User: The target is a hemerythrin domain-containing protein from the Sinorhizobium/Ensifer group.

Target sequence: MSKKRAGSTARRLHQDKSTGARLMAGRETMQRSRMLETGYDALLELCDRLEAIADALPNAIDVTRYDEIANTLVPTLGSLHELEEQVLFRQLRLQPDGRNVTTLIERLRAEHAHDEKAAADVAEVLRELLHGRCRLSWDAIGYMLRALFESLRRHVATERLLLVESRRGACHA

Starting minibinder: MLTEEEKEEIIEIFREFILGGVYVPAKGMTREDLEDLLRYLYENIEEILSPLDFFRKVNEFLREWRRRR

Co-folded model of the target and the binder:
């Protein structure tokens, strides 16, 4: 009876050069871009969940789903805005041309503040619905949900475009 | 159903994000706090199936971390 060493094959695959190189290549820059895109994807997933709620109203109130969104929406938006400060705005400020980046960043920060307030209001409405205390009409709730997820989607689309254009400008400059 | 090797590979990615200085989830977190966060992520790694799951788990940790402060 002989004992076969099964870990040799797994160790080789785990040490696959292409996998390791991908994770290590351009580590600081790629990690910053990947982290920001991860934040955008998380927010867009929340937008999809908000849209599903709006589409189902006044039906399909699911306690678990509503509670998860109510507790997750505001913190996730805050995490993305922090990533935008640490990654996107830093990159925009490094642009060598004379464009007025300060005004653009101030506008984006104003959008952050508006969207954070709207997200907090939506979270509270979801909690009120769960407890039967919401005084808004179904139409008002639906409008409020759609206004938020449409604003958030436009915000993400705008920032992705700014990232692409800032990289093209850097390459041509 | 992740193998131990798959879990270790995934947690190394989170380690690079967090201990590499790319993403500091909350102001005032010490290195020990960040290592505790990584441990929490590892313990819950089978629940992290999407970008949203990642931020959800980070924010769960932060909620308890802020309560203790």
């Amino acid at each position: 009876m002989s004992k076969k060493r099964a870990g040799s094959t797994a160790r080789r695959l785990h040490q696959d050069k292409s996998t390791g190189a991908r994770l290590m290549a351009g580590r600081e820059t790629m990690q910053r871009s990947r982290m920001l895109e991860t934040g955008y994807d998380a927010l867009l997933e929340l937008c999809d969940r908000l849209e599903a709620i709006a589409d189902a109203l006044p039906n399909a109130i699911d306690v678990t789903r509503y509670d998860e969104i109510a507790n997750t929406l505001v913190p996730t938006l805050g995490s993305l805005h922090e990533l935008e400060e640490q990654v996107l705005f830093r990159q925009l400020r490094l642009q060598p041309d004379g464009r007025n980046v300060t005004t653009l960043i101030e506008r984006l920060r104003a959008e952050h503040a508006h969207d954070e307030k709207a997200a907090a209001d939506v979270a509270e409405v979801l909690r009120e619905l769960l407890h039967g205390r919401c005084r808004l009409s179904w139409d008002a709730i639906g409008y409020m949900l759609r206004a938020l997820f449409e604003s958030l989607r436009r915000h993400v689309a705008t920032e992705r475009l700014l990232l692409v254009e800032s990289r093209r400008g850097a390459c041509h400059a | 159903m992740l193998t131990e090797e798959e879990k270790e590979e995934i947690i190394e990615i989170f380690r690079e994000f967090i201990l590499g200085g790319v993403y500091v989830p909350a102001k005032g977190m010490t290195r020990e706090d960040l290592e505790d966060l990584l441990r929490y992520l590892y313990e819950n790694i089978e629940e992290i199936l999407s970008p949203l799951d990642f931020f959800r788990k980070v924010n769960e940790f932060l909620r308890e971390w802020r309560r203790r402060r």

Expert: All structures and outcomes here are computed predictions, untested by experiment.

User: What does I13V/Y23P do to the binder in the first round?

Expert: It is predicted to bind worse than the starting design, which remains our reference. Binder I13 has no steady target contact, while loop residue Y23 rests against target M35 and L83. The variant cannot be placed confidently. Losing the aromatic ring may matter, but neither replacement is tested alone.

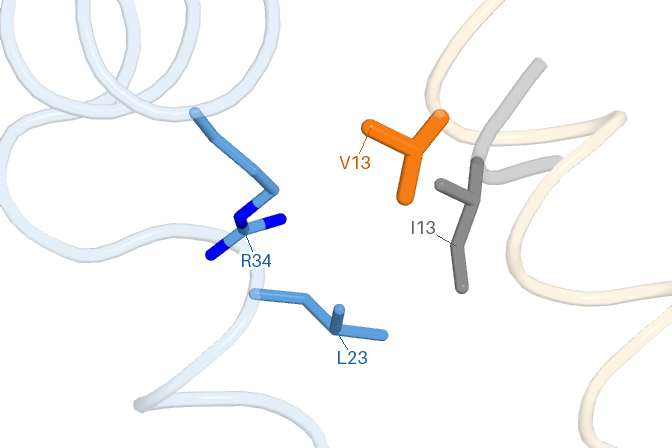
I13V overlaid on the reference pose, with the old side chain gray, the new one orange, and target L23 and R34 blue. In every panel, a dashed line is a polar contact in that particular model; the text follows the consensus of the predictions, so the two can differ.

User: What about L52Y?

Expert: This is inferior by the score. On the binder's third helix, L52 sits against target A42, E45, L46 and R49. Tyrosine gives no reliable binding pose, perhaps because its rigid ring fits this patch less well than leucine does.

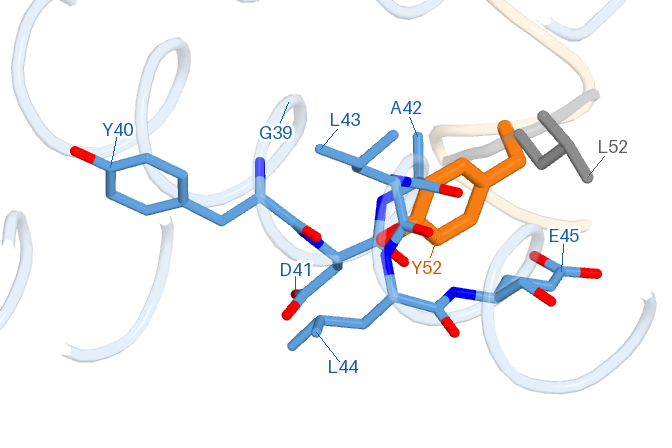
L52Y overlaid on the reference pose, near target A42 and E45.

User: How does F17Y fare?

Expert: It is predicted to bind far worse. F17, on the binder's first helix, contacts target Q31, R34 and M35, and the variant's placement is uncertain. Tyrosine adds only a hydroxyl, suggesting little tolerance for extra length or polarity there.

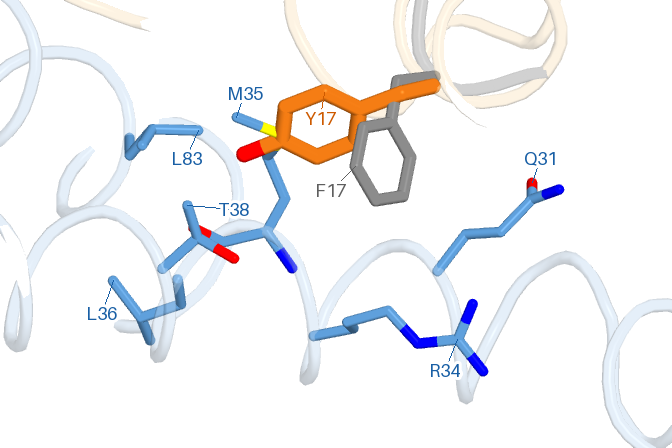
F17Y overlaid on the reference pose, near target Q31, R34 and M35.

User: And E5R/L52R?

Expert: The pair is inferior by the score. Binder E5, in the first helix, makes no lasting target contact, so suspicion falls on L52R, which puts a charge where leucine meets target A42 and L46. Without a dependable pose or separate tests, that remains an inference.

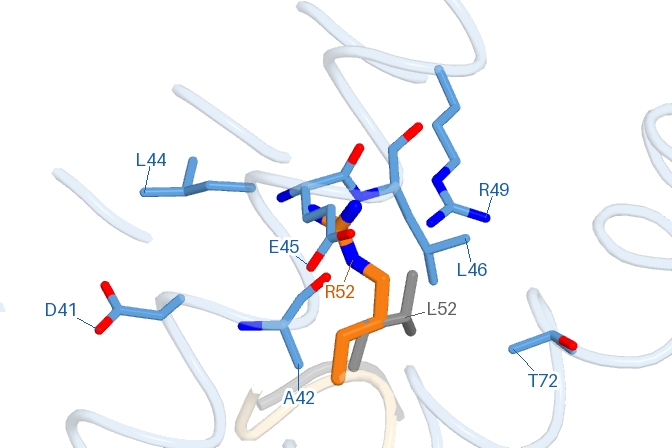
L52R overlaid on the reference pose, near target E45, L46 and R49.

User: What happens with E5W/F55N?

Expert: Predicted binding is far worse. F55, on the binder's third helix, spreads across target M35, T38, G39, A42, S79 and L83. The variant has no clear pose. Small, polar asparagine probably cannot cover that surface, though E5W may contribute.

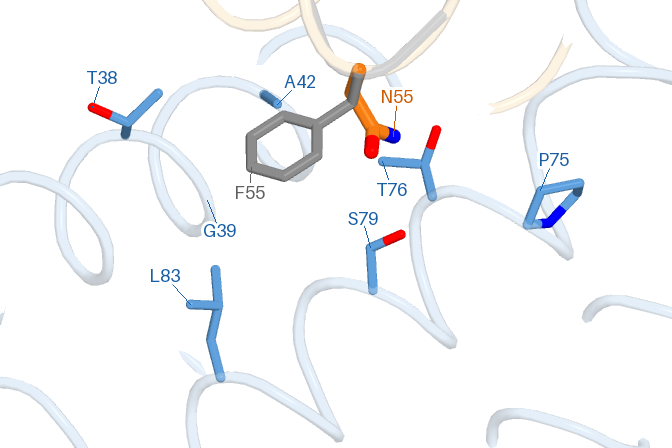
F55N overlaid on the reference pose, near target G39, A42 and S79.

User: And F55Q?

Expert: By the score, it is far inferior. The binder again lacks a trustworthy placement, and this time position 55 alone is responsible. Flexible, polar glutamine seems a poor substitute for a flat ring lying over the target's small G39 and A42.

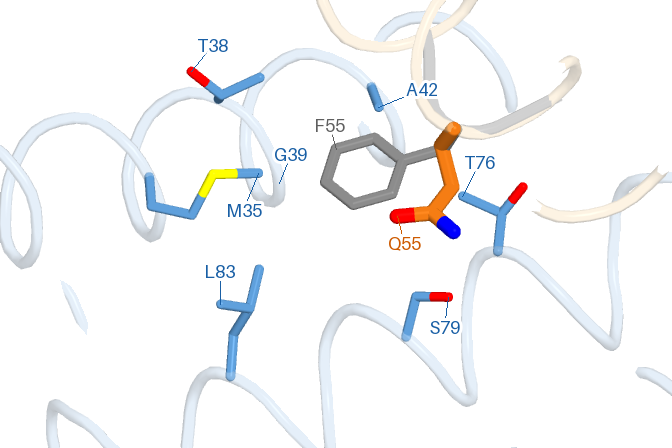
F55Q overlaid on the reference pose, near target M35, G39 and A42.

User: What does F55Y give?

Expert: It too is predicted to bind far worse. Keeping the ring does not preserve a confident pose, so aromaticity is not enough. The added hydroxyl may crowd the target or become buried without a hydrogen-bond partner.

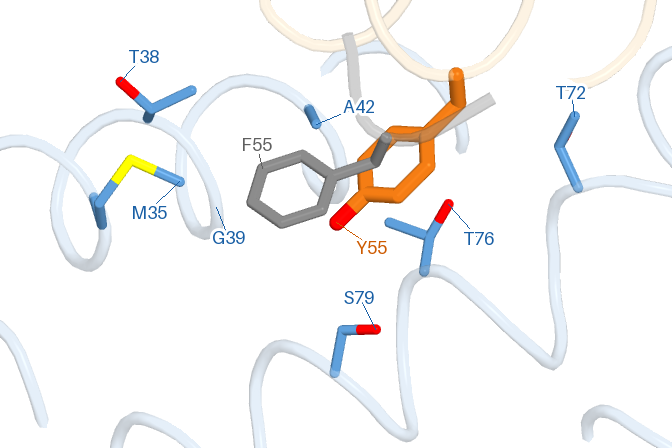
F55Y with target A42, T72, T76 and S79.

User: The next round is L52S/R56Q. How does it compare?

Expert: It is far inferior by the score. Binder R56, a turn beyond L52, lies near the likewise positive target R49. Glutamine should remove that repulsion, but serine gives up most of leucine's nonpolar surface, plausibly the larger effect. No reliable pose emerges to settle this.

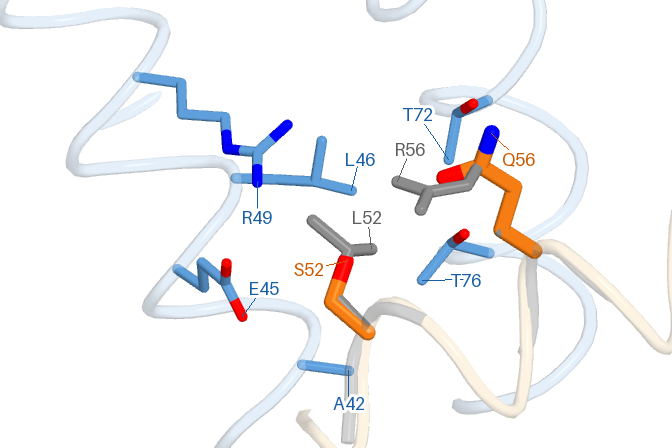
L52S/R56Q overlaid on the reference pose, near target A42, L46 and R49.

User: And L52E/R56H?

Expert: This variant is predicted to bind worse. Its contacts are uncertain, but glutamate would bring a negative charge near target E45 in place of hydrophobic packing. Histidine's share is unknown, although every variant lacking L52 has fallen behind.

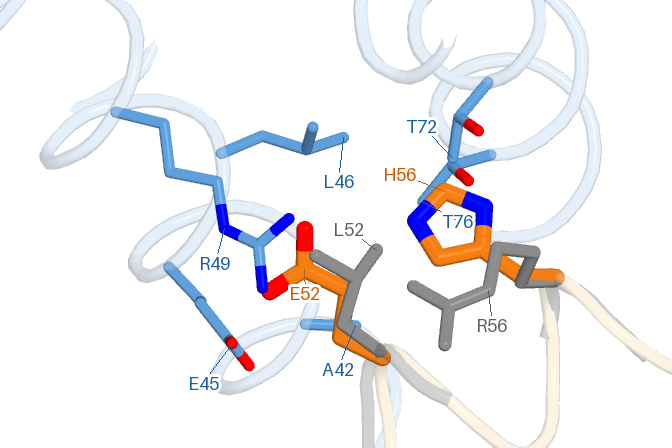
L52E/R56H overlaid on the reference pose, near target E45, L46 and R49.

User: What comes of V22W?

Expert: It is inferior by the score, so the starting design is still the reference. Binder loop residue V22 nestles against target Q31, R32 and M35. Tryptophan leaves the placement unresolved and may be too bulky for that spot.

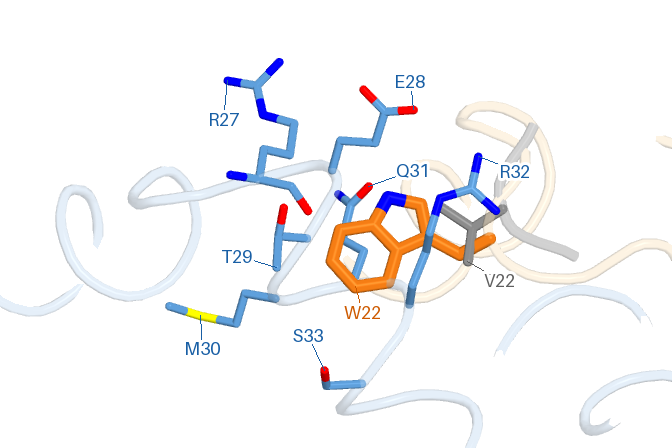
V22W overlaid on the reference pose, near target Q31 and R32.

User: How about Y40F/L49D?

Expert: It is predicted to bind far better, and both replacements enter the new reference. Neither binder position 40, in the second helix, nor 49, in a loop, steadily contacts the target before or after. However, the pose shifts. Binder E9 gains a salt bridge to target R34, while binder I10 and I13 settle against target T38 and Q31, respectively. Binder V22 leaves target Q31 and R32, and binder Y23 leaves target M35.

The benefit seems indirect, perhaps through the arrangement of the binder's helices. The contacts do not reveal the cause, and neither replacement can take sole credit.

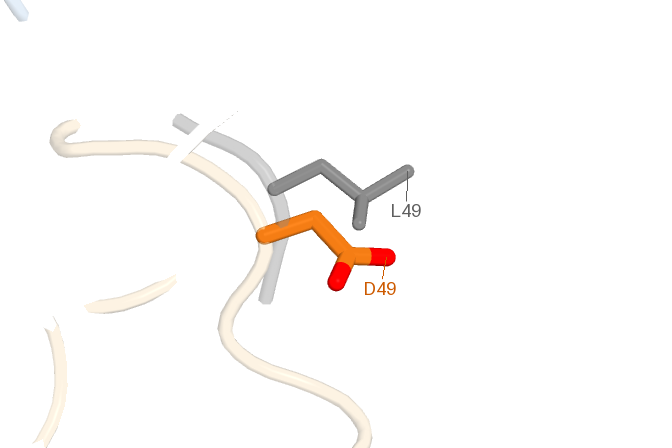
L49D, with no target residue close enough to draw.

User: What does Y23N/V24T do on that background?

Expert: The result is far inferior by the score. In the reference, binder Y23 lies against target E82, L83 and Q86, and binder V24 makes a backbone hydrogen bond to that glutamine. Of those partners, N23 keeps only Q86, adding a hydrogen bond, while T24 merely grazes it.

Elsewhere, binder I10 and P51 lose target T38 and binder I13 loses target Q31, although binder F55 gains target M35. The original loop may therefore help seat the whole binder, but the two replacements cannot be disentangled.

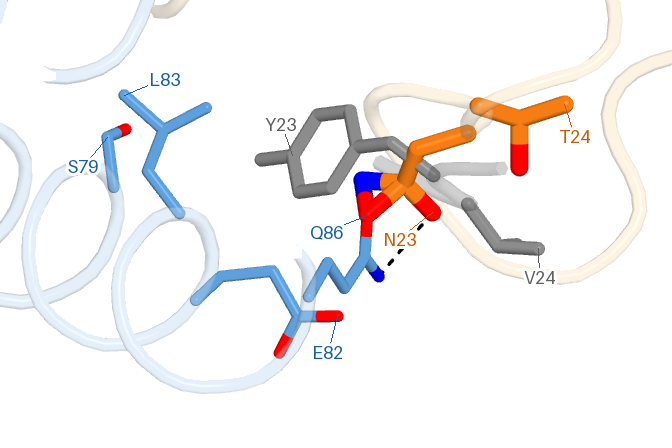
Y23N/V24T with target E82, L83 and Q86.

User: And V24P/P51D?

Expert: Binding is predicted to be far worse. P51 begins the binder's third helix and touches target T38, D41 and A42, so aspartate there could be repelled by D41. Proline at binder position 24 could disrupt the backbone hydrogen bond to target Q86. With no dependable pose, either or both may be responsible.

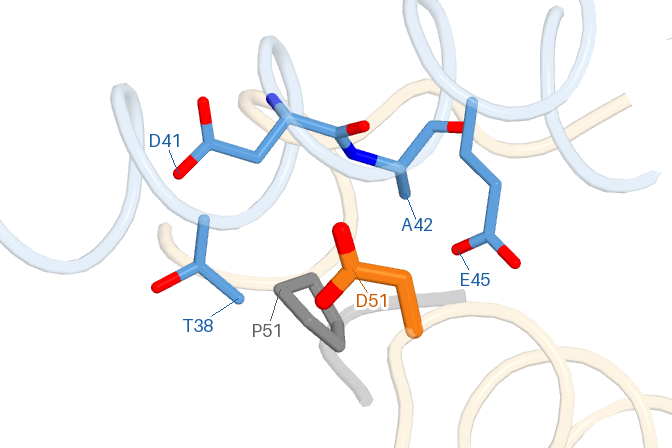
P51D overlaid on the reference pose, near target T38, D41 and E45.

User: What is the outcome of F17M?

Expert: It is superior by the score and is carried into the reference. Binder F17 contacts target Q31, R32, M35 and V87 in the shifted pose. Methionine keeps R32 and M35, and binder V22 regains target R32. A flexible hydrophobic chain may fit more comfortably than a ring, despite touching fewer residues.

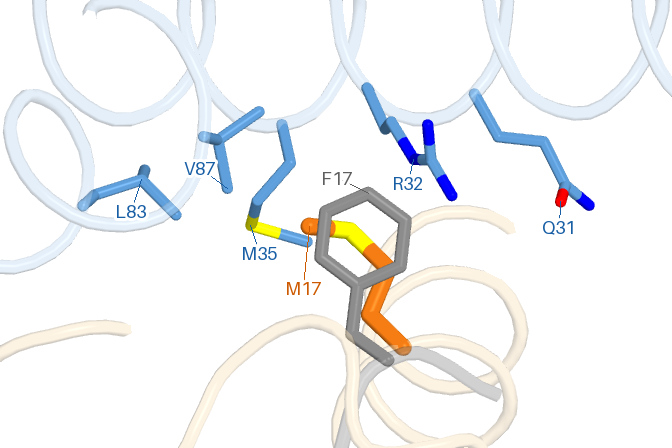
F17M with target Q31, R32, M35 and V87.

User: And P51Q?

Expert: Predicted binding is essentially unchanged, so the reference keeps P51. Glutamine touches the same target residues, T38, D41 and A42, suggesting that this contact does not require proline's ring.

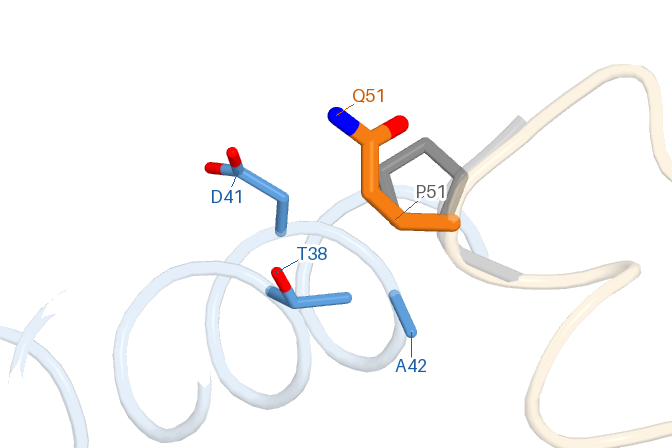
P51Q with target T38, D41 and A42.

User: Which design is best overall?

Expert: The one carrying F17M/Y40F/L49D, which is predicted to bind far better than the start and has a confidently modelled interface.

Final sequence: MLTEEEKEEIIEIFREMILGGVYVPAKGMTREDLEDLLRFLYENIEEIDSPLDFFRKVNEFLREWRRRR

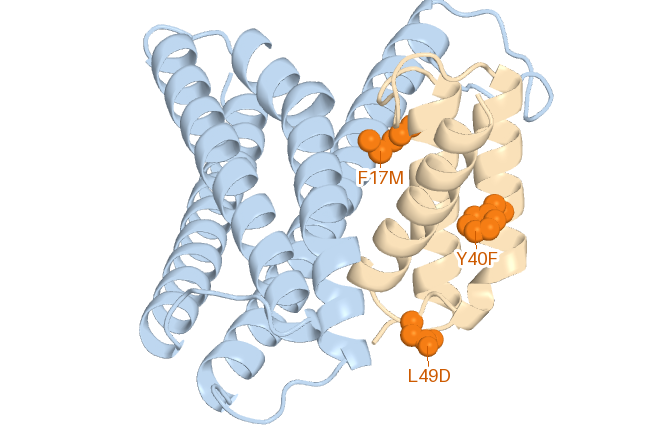
The final complex, with the target pale blue, the binder pale orange and the F17M/Y40F/L49D side chains as orange spheres.

User: What does this target want from a binder?

Expert: The predictions favor closely fitted hydrophobic side chains against its helices. On the binder's third helix, F55 covers target T38, G39, A42 and S79, while L52 meets target A42, E45, L46 and T76. On the first helix, binder I13, F14 and M17 gather around target M35, with methionine preferred to phenylalanine at 17 in the shifted pose. The Y40F/L49D pair is favored too, apparently indirectly.

In the binder's loop, the predictions favor compact V22 against target R32, aromatic Y23 against target E82, L83 and Q86, and V24 with its backbone hydrogen bond. Binder position 51 accepts proline or neutral glutamine. Polar links, none probed by replacement, complete the interface: binder E9 and E16 form salt bridges with target R34 and R27, and binder S50 and N59 hydrogen-bond to target E45 and S79, respectively.

The predictions argue against tyrosine at binder positions 17, 52 and 55, glutamine at 55 and tryptophan at 22. Less certainly, since these come in pairs, they also disfavor small polar or charged residues at 52, asparagine at 55, aspartate at 51, and replacing Y23 or V24.